Biochemist: The target is acylphosphatase from Floccifex: MFPFKKKKQEQIILNPEDKRFCFHFYGKVQGVGFRFVCSQYALQYHLTGWVCNEKDGSVILQIQGCVDKIQQLIQQLHKDTYIRIESYDFKEIPVVKESGFVAKY

The starting nanobody, numbered sequentially along its chain, is: QVQLQESGGGLVQAGGSLRLSCAASGSISSIRIGGWYRQAPGKEREFVAAIYSDGNTDYADSVKGRFTISRDNAKNTVYLQMNSLKPEDTAVYYCAVPVGLRTNKIYWGQGTQVTVSS

Predicted structure:
């Protein structure tokens, strides 16, 4: 029998001010690092969610956290030289308990 | 602090191959997300490839089918296998590793030169 120390379990705690949005981006958004930029800034800004390439060449981003940081992430996508967002729509959706940010297939 | 060291660049003839390495050291437990960018003279840094936590990958359209990104978590190293090199692949290649530590910064390597002669 081996001894072990109890560790504090990591809890997923939602801040009451957090919001979640689903964005759908159109344009030259695949093959240009879109999902990597999302992943970099989501990690940097402590945002959760996922980003996925769609078969039609568009990208869906679900992103959750501080609204100001979500806005900053969207600004970074627009500032990129090679990402070209021609149009997008978005809607607020219910927050969920989750951790991390995933670039999905 | 996290330090990234790129290696494996050099001079190669068109059609040749190179393998770039990006070793991470310092205050990092593992590379979860890794990427490569490149910058040719007079141009902005351009996305090349990324590998994500689950092994999913992205490539720029200009390198799809020729370049392969991979990762060795035991060595904290990201690799870029570059095949069928073209003169337009000539650039300084940079490793990028986002680390959500205390600084919340994107860490960049110092770059490794790749020169493809015709």
């Amino acid at each position: 029998m081996f001894p072990f120390k109890k560790k504090k379990q990591e809890q997923i705690i939602l801040n009451p001010e957090d919001k979640r949005f689903c964005f759908h981006f159109y344009g030259k958004v695949q093959g240009v690092g879109f999902r990597f930029v999302c992943s970099q800034y989501a990690l940097q800004y402590h945002l959760t969610g996922w980003v996925c390439n769609e078969k039609d060449g568009s990208v869906i981003l679900q992103i959750q956290g501080c609204v100001d940081k979500i806005q900053q992430l969207i600004q970074q996508l627009h500032k990129d030289t090679y990402i070209r967002i021609e149009s997008y729509d978005f809607k607020e959706i219910p927050v969920v308990k989750e951790s991390g940010f995933v670039a999905k297939y | 602090q996290v330090q990234l060291q790129e290696s494996g660049g050099g001079l190669v003839q068109a059609g040749g191959s190179l393998r770039l390495s990006c070793a991470a050291s310092g205050s990092i437990s593992s590379i979860r997300i890794g990427g490569w960018y490149r910058q040719a003279p007079g141009k902005e840094r351009e996305f090349v490839a990324a590998i994500y936590s689950d092994g999913n990958t992205d490539y720029a359209d200009s390198v799809k089918g020729r370049f392969t990104i991979s990762r060795d978590n035991a060595k904290n190293t990201v690799y870029l296998q570059m095949n069928s090199l073209k003169p337009e692949d000539t650039a300084v290649y940079y490793c990028a590793v986002p680390v959500g530590l205390r600084t919340n910064k994107i860490y960049w390597g110092q770059g490794t030169q790749v020169t493809v002669s015709s």

Structural biologist: All structures and changes in binding here are computed, with none measured.

Biochemist: What does changing the binder's Ala96 to Ile, in CDR3, do?

Structural biologist: Predicted binding is improved, making this the best design so far. Both side chains rest against target Phe36, and the larger one may cover its ring more fully. Binder Ile106 gains contact with target Gln44, although hydrogen bonds to target Ala103 and His46 are lost.

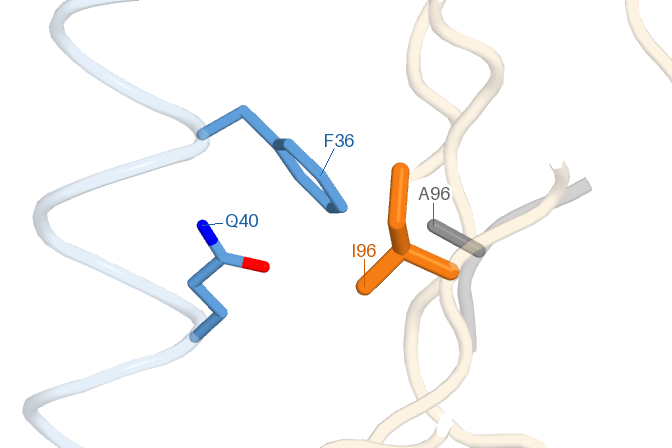
Ala96 to Ile, with the old side chain gray, the new one orange, and target Phe36 and Gln40 blue. Only one of the repeated predictions is pictured each time, with dashes for its possible hydrogen bonds; the text follows the consensus of the predictions, so the two can differ.

Biochemist: Keeping Ile96, what about Pro98 to Leu in the same loop?

Structural biologist: That variant ranks far worse. Proline lies against Gln40 on a target helix, whereas with leucine the binder cannot be placed reliably. Leucine may be too bulky in these surroundings.

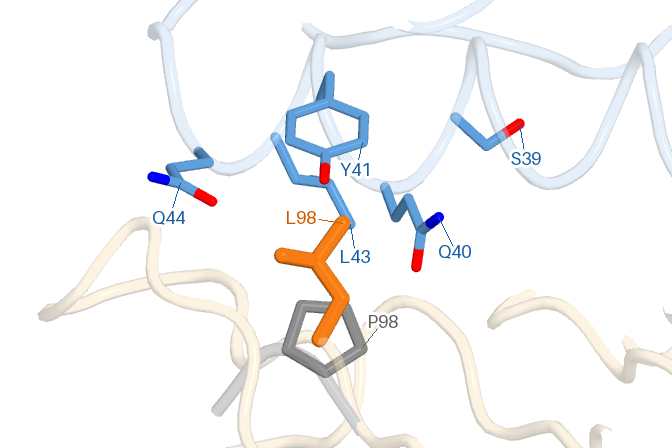
Pro98 to Leu, overlaid on the earlier pose, near target Ser39, Gln40 and Leu43.

Biochemist: And Tyr52 to Lys, in CDR2?

Structural biologist: Predicted binding is much weaker. Tyrosine contacts target Arg35, Phe36, Ser39 and Ala103, and hydrogen-bonds to the Phe36 backbone. Lysine gives no dependable complex, plausibly because it removes the ring and brings a positive charge near Arg35.

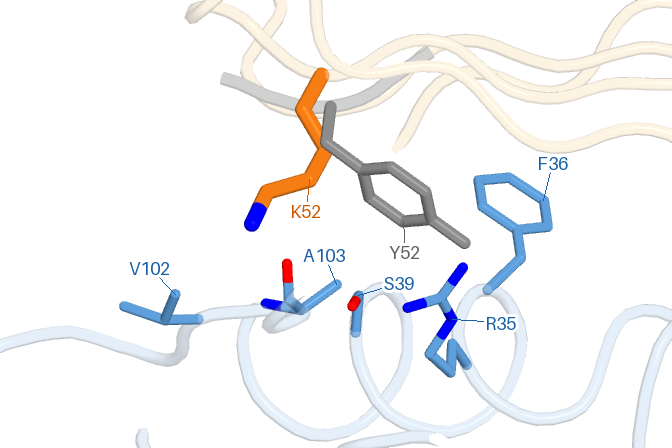
Tyr52 to Lys, overlaid on the earlier pose, with target Arg35, Phe36 and Ala103.

Biochemist: Suppose Arg32 to Tyr in CDR1 joins Asn56 to Gln, Asp58 to Phe and Tyr59 to Arg in CDR2?

Structural biologist: The result is a large predicted loss, with the binding geometry uncertain. Binder Asp58 forms a salt bridge with target Arg35, which phenylalanine cannot replace. The other original residues only graze the target, so I suspect that bridge, though no substitution is isolated.

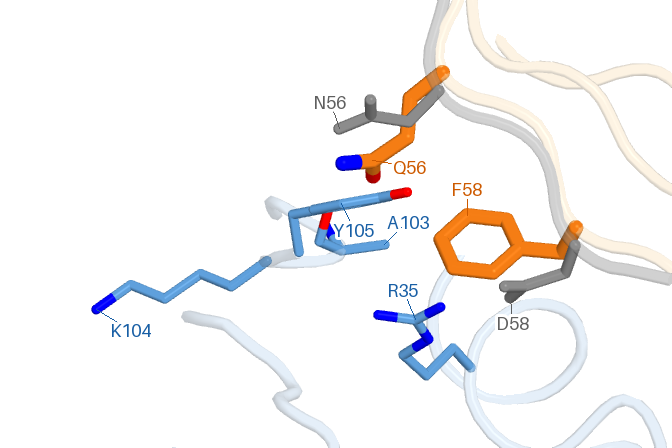
Asp58 to Phe and Asn56 to Gln, overlaid on the earlier pose, with target Arg35, Ala103 and Tyr105.

Biochemist: How about Pro98 to Ser with Ile106 to Phe, both in CDR3?

Structural biologist: It is a far poorer predicted binder. Both original residues meet target Gln40, and Ile106 also reaches Tyr41 and Gln44 on that helix. The variant has no clear placement; a looser loop or a crowding ring could be responsible.

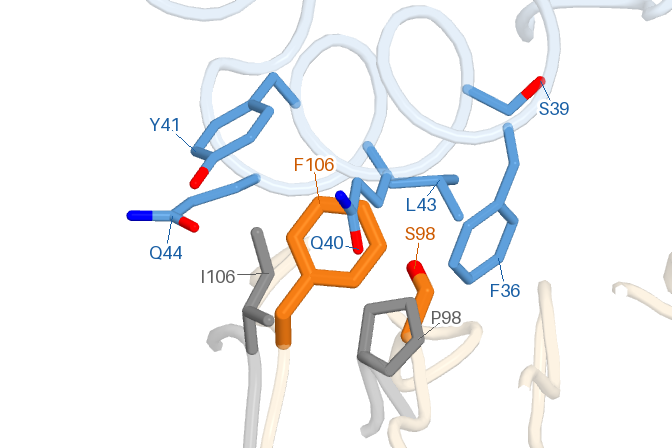
Pro98 to Ser and Ile106 to Phe, overlaid on the earlier pose, with target Gln40, Tyr41 and Gln44.

Biochemist: What happens with Ile33 to Phe, in CDR1, plus Tyr52 to Asp?

Structural biologist: Predicted binding is sharply reduced, and the new contacts cannot be trusted. Binder Ile33 fits against target Phe36, Ser39, Gln40 and Leu43, where phenylalanine may lack room. Aspartate, meanwhile, cannot supply tyrosine's broad aromatic surface.

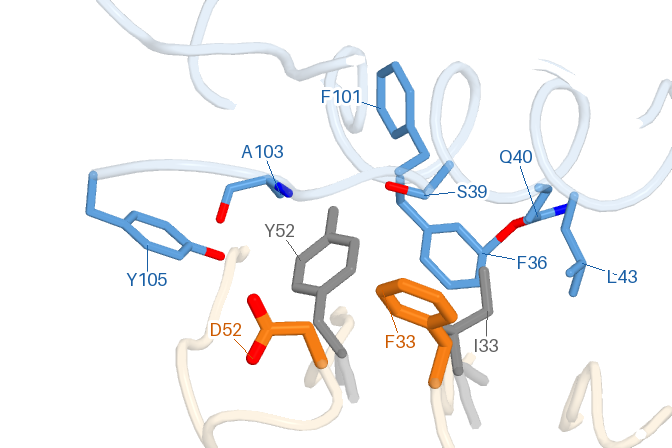
Ile33 to Phe and Tyr52 to Asp, with target Phe36, Ser39, Leu43 and Ala103.

Biochemist: And Arg32 to Asp alone?

Structural biologist: This ranks better and becomes the best design so far. Either residue only brushes target Leu43, so local contacts don't explain the gain. Elsewhere, binder Asp61 meets target Gly31 through a hydrogen bond between backbones, while binder Tyr52 and Ile106 lose contact with target Arg35 and Gln40, respectively.

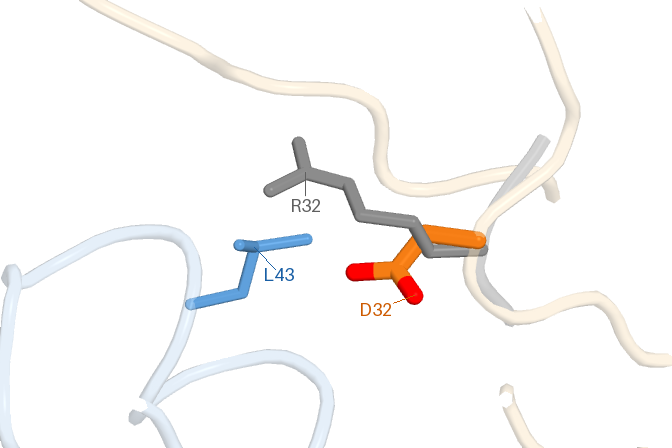
Arg32 to Asp beside target Leu43.

Biochemist: With Asp32 retained, what about reverting Ile96 to Ala and changing Lys105 to Pro in CDR3?

Structural biologist: Predicted binding is stronger, and both carry forward. Proline settles against target Gln44, which lysine hardly reaches, while alanine gives up most contact with target Phe36. Hydrogen bonds also form from binder Glu44 and Asn56 to target Tyr82 and Ala103, respectively. Proline may steady the loop, but the substitutions share the credit.

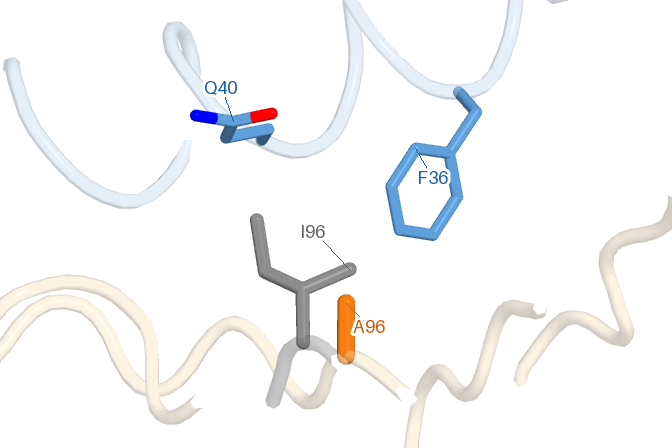
Ile96 to Ala beside target Phe36 and Gln40.

Biochemist: What comes of combining Asp58 to Glu, Ala96 to Leu, Gly100 to Asp and Pro105 to Ala?

Structural biologist: That ranks far worse. Glutamate keeps the salt bridge to target Arg35 and leucine contacts target Phe36, but the binder shifts. Its position 105 loses target Gln44, and position 100 loses its light touch on target Leu43, Gln44 and His46. Disturbing this stretch of CDR3 may be the cost.

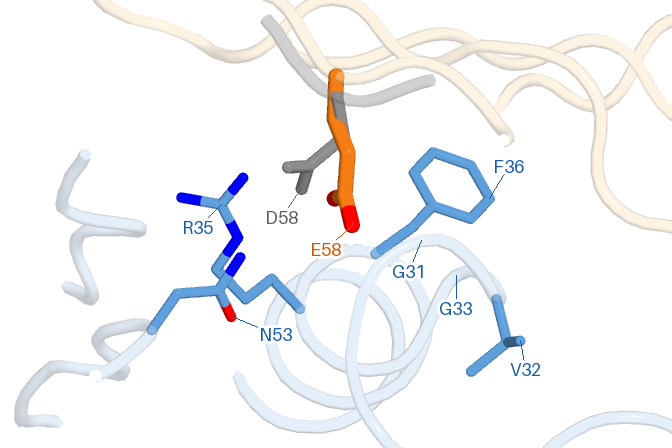
Asp58 to Glu, with target Arg35, Phe36 and Asn53.

Biochemist: And Asn56 to Ser together with Pro105 to Arg?

Structural biologist: A large predicted loss follows. Serine stays against target Tyr105 but lacks asparagine's hydrogen bond to the target's Ala103 backbone, perhaps being too short. Arginine makes no lasting contact where proline meets target Gln44. Either change could matter.

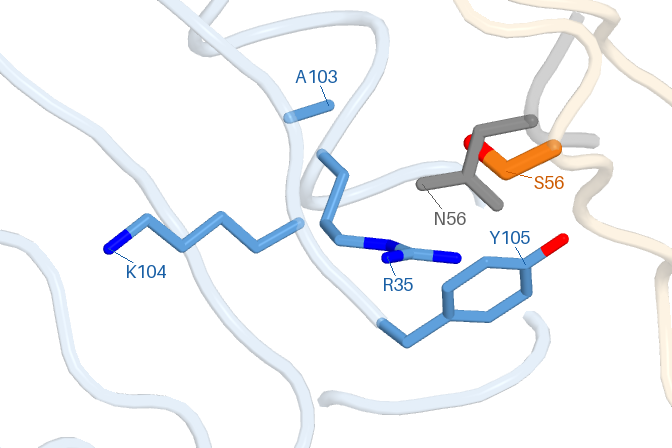
Asn56 to Ser, with target Ala103, Lys104 and Tyr105.

Biochemist: Within CDR2, how do Tyr52 to Asn and Gly55 to Ser fare?

Structural biologist: They make a much poorer predicted binder, whose placement is unresolved. Binder Gly55 only skims target Tyr105, whereas Tyr52 engages target Arg35, Phe36 and Ala103. Losing the ring is the likelier cause, although the turn may also need glycine's flexibility.

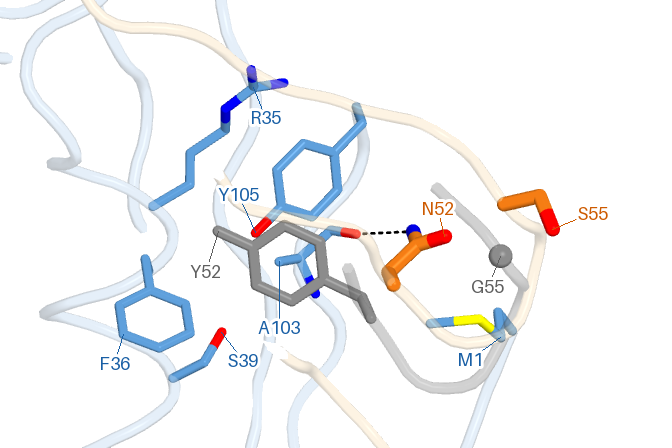
Tyr52 to Asn and Gly55 to Ser, with target Arg35, Phe36, Ala103 and Tyr105.

Biochemist: What about Ile106 to Val?

Structural biologist: Predicted binding is essentially unchanged, so isoleucine stays. Both branched side chains lean on target Gln40, suggesting that the extra carbon contributes little. Binder Ala96 also gains contact with target Phe36.

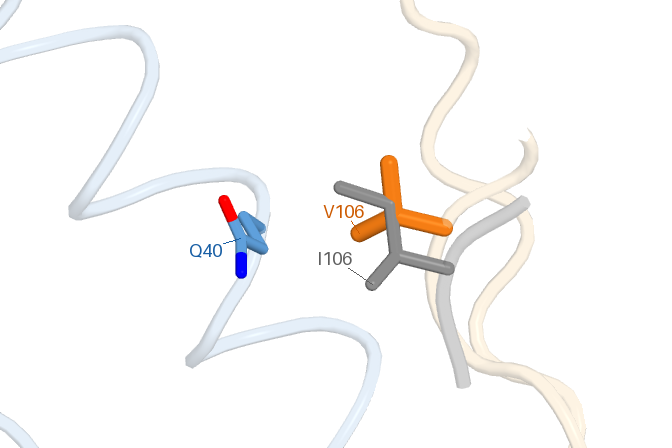
Ile106 to Val beside target Gln40.

Biochemist: And Gly34 to Tyr, in CDR1, with Gly55 to Met?

Structural biologist: Predicted binding is far weaker. The glycines lie just within reach of target Phe36 and Tyr105, respectively, and their replacements yield no convincing complex. Large side chains may crowd the binder's own structure or distort its loops.

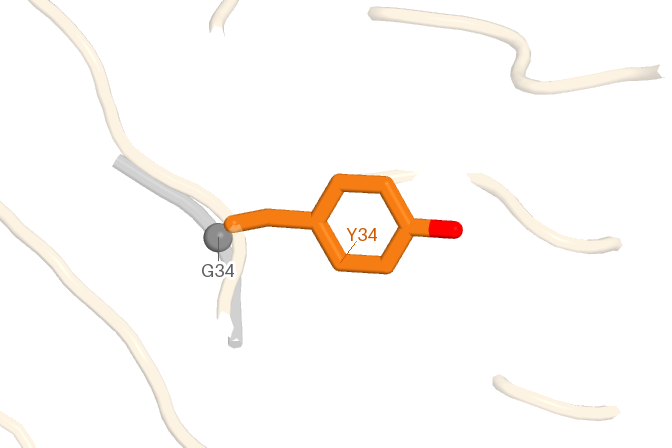
Gly34 to Tyr, overlaid on the earlier pose, with no target residue close enough to draw.

Biochemist: What if Gly34 to Phe, Tyr52 to Phe, Pro98 to Phe and Val99 to Leu come together?

Structural biologist: The variant ranks much worse, with no reliable arrangement on the target. Phenylalanine lacks the hydroxyl with which Tyr52 can bond to the target's Phe36 backbone. Bulk also increases at binder position 34 near target Phe36, at 98 against Phe36 and Gln40, and at 99 near Leu43. These effects cannot be separated.

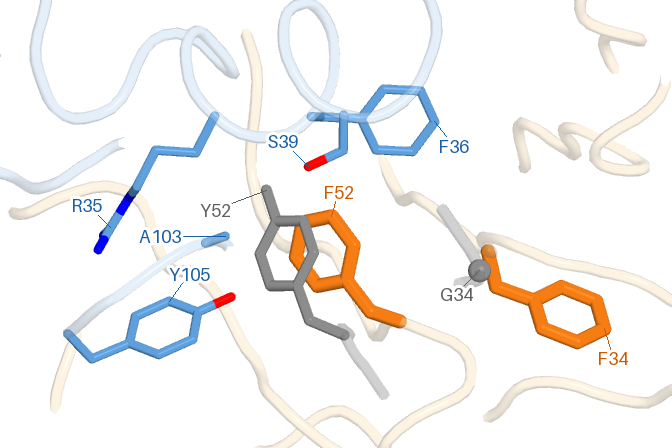
Tyr52 to Phe and Gly34 to Phe, with target Arg35, Phe36 and Ala103.

Biochemist: How does Pro105 to Glu do by itself?

Structural biologist: Predicted binding is greatly reduced. Glutamate fails to hold proline's contact with target Gln44. The binder's Asn56 also loses its hydrogen bond to target Ala103, and its Pro98 loses target Phe36. That spread suggests the rigid proline helps position more than its own site.

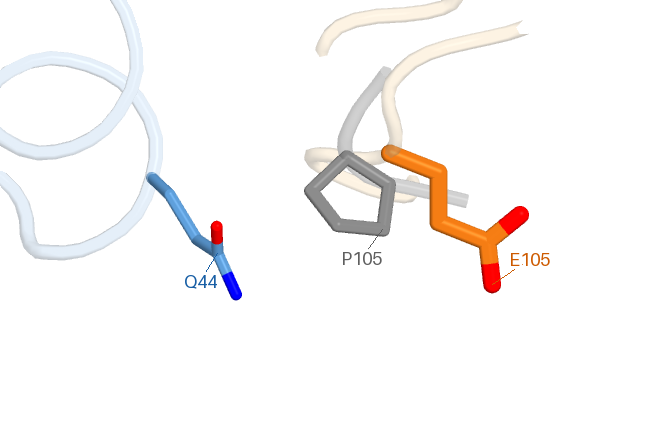
Pro105 to Glu with target Gln44.

Biochemist: And Ile33 to Leu paired with Ile106 to Val?

Structural biologist: It ranks about the same, and neither is kept. Position 33 trades target Phe36 for Ser39, while valine retains target Gln40. Binder Asn56 loses its hydrogen bond here too, so that bond alone seems not to be decisive.

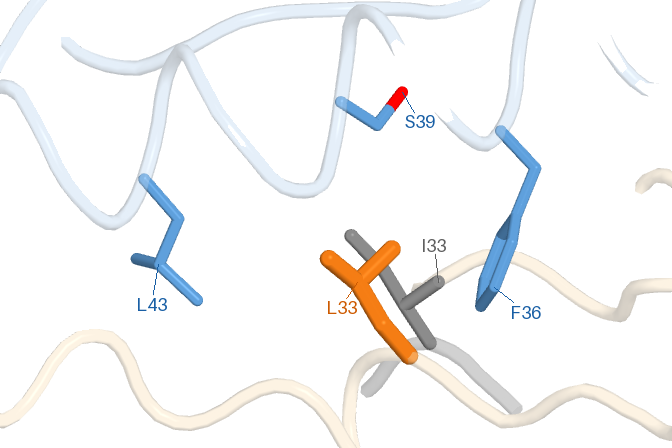
Ile33 to Leu, with target Phe36, Ser39 and Leu43.

Biochemist: What about Ile33 to Ala, Asp54 to Asn, Pro98 to Leu and Arg102 to Tyr?

Structural biologist: This is a better predicted binder, and all four are kept. Binder Ala33 still touches target Phe36, while Leu98 adds target Ser39 and Leu43 to proline's contacts with Phe36 and Gln40. In CDR2, Asn54 hydrogen-bonds to target Ala103 and Tyr105, which aspartate scarcely reaches. Position 102, in CDR3, makes no stable contact either way.

Leu98 gives a large predicted loss when binder positions 33 and 96 are isoleucines. Both are now alanines, which may leave it room, though no variant isolates that effect.

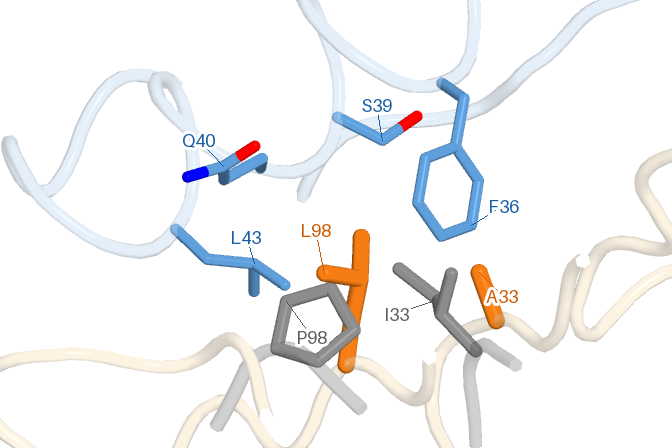
Pro98 to Leu and Ile33 to Ala, with target Phe36, Ser39, Gln40 and Leu43.

Biochemist: Which design is best overall?

Structural biologist: That one, which ranks far better than the start. It carries Arg32 to Asp, Ile33 to Ala, Asp54 to Asn, Pro98 to Leu, Arg102 to Tyr and Lys105 to Pro: QVQLQESGGGLVQAGGSLRLSCAASGSISSIDAGGWYRQAPGKEREFVAAIYSNGNTDYADSVKGRFTISRDNAKNTVYLQMNSLKPEDTAVYYCAVLVGLYTNPIYWGQGTQVTVSS

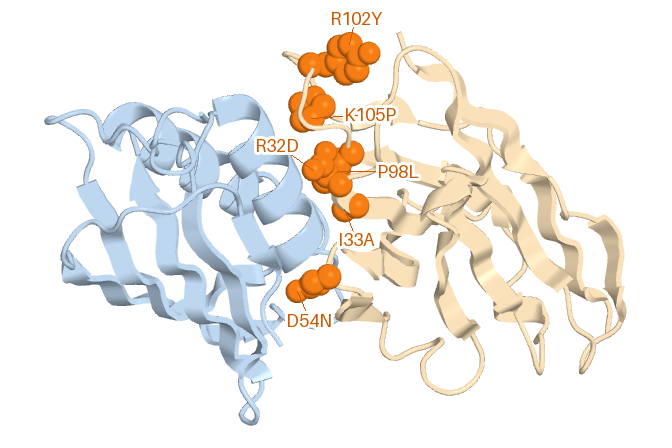
The final complex, with the target pale blue, the binder pale orange and side chains that differ from the start as orange spheres.

Biochemist: So what does this target want from a binder?

Structural biologist: The predictions favor a snug, largely nonpolar surface around target Phe36, supplied by binder Ala33, Tyr37, Ala50, Tyr52, Ala96 and Leu98. Farther along that helix, target Gln40, Leu43 and Gln44 suit proline at binder position 105, with isoleucine or valine at 106.

Around this core, they favor an acidic residue at binder position 58 facing target Arg35, and asparagines at 54 and 56 hydrogen-bonding to the target's Ala103 to Tyr105 stretch. Framework Glu44, Glu46 and Phe47 meet the target's loops, though no variant tests them.

They disfavor replacing the binder's Tyr52 or putting a charge at its position 105. Enlarging its Gly34 or Gly55 also looks risky, though that evidence comes only from combined substitutions. Bulk at binder positions 33, 96 and 98 is best chosen jointly, since a larger side chain at one appears to need space from the others.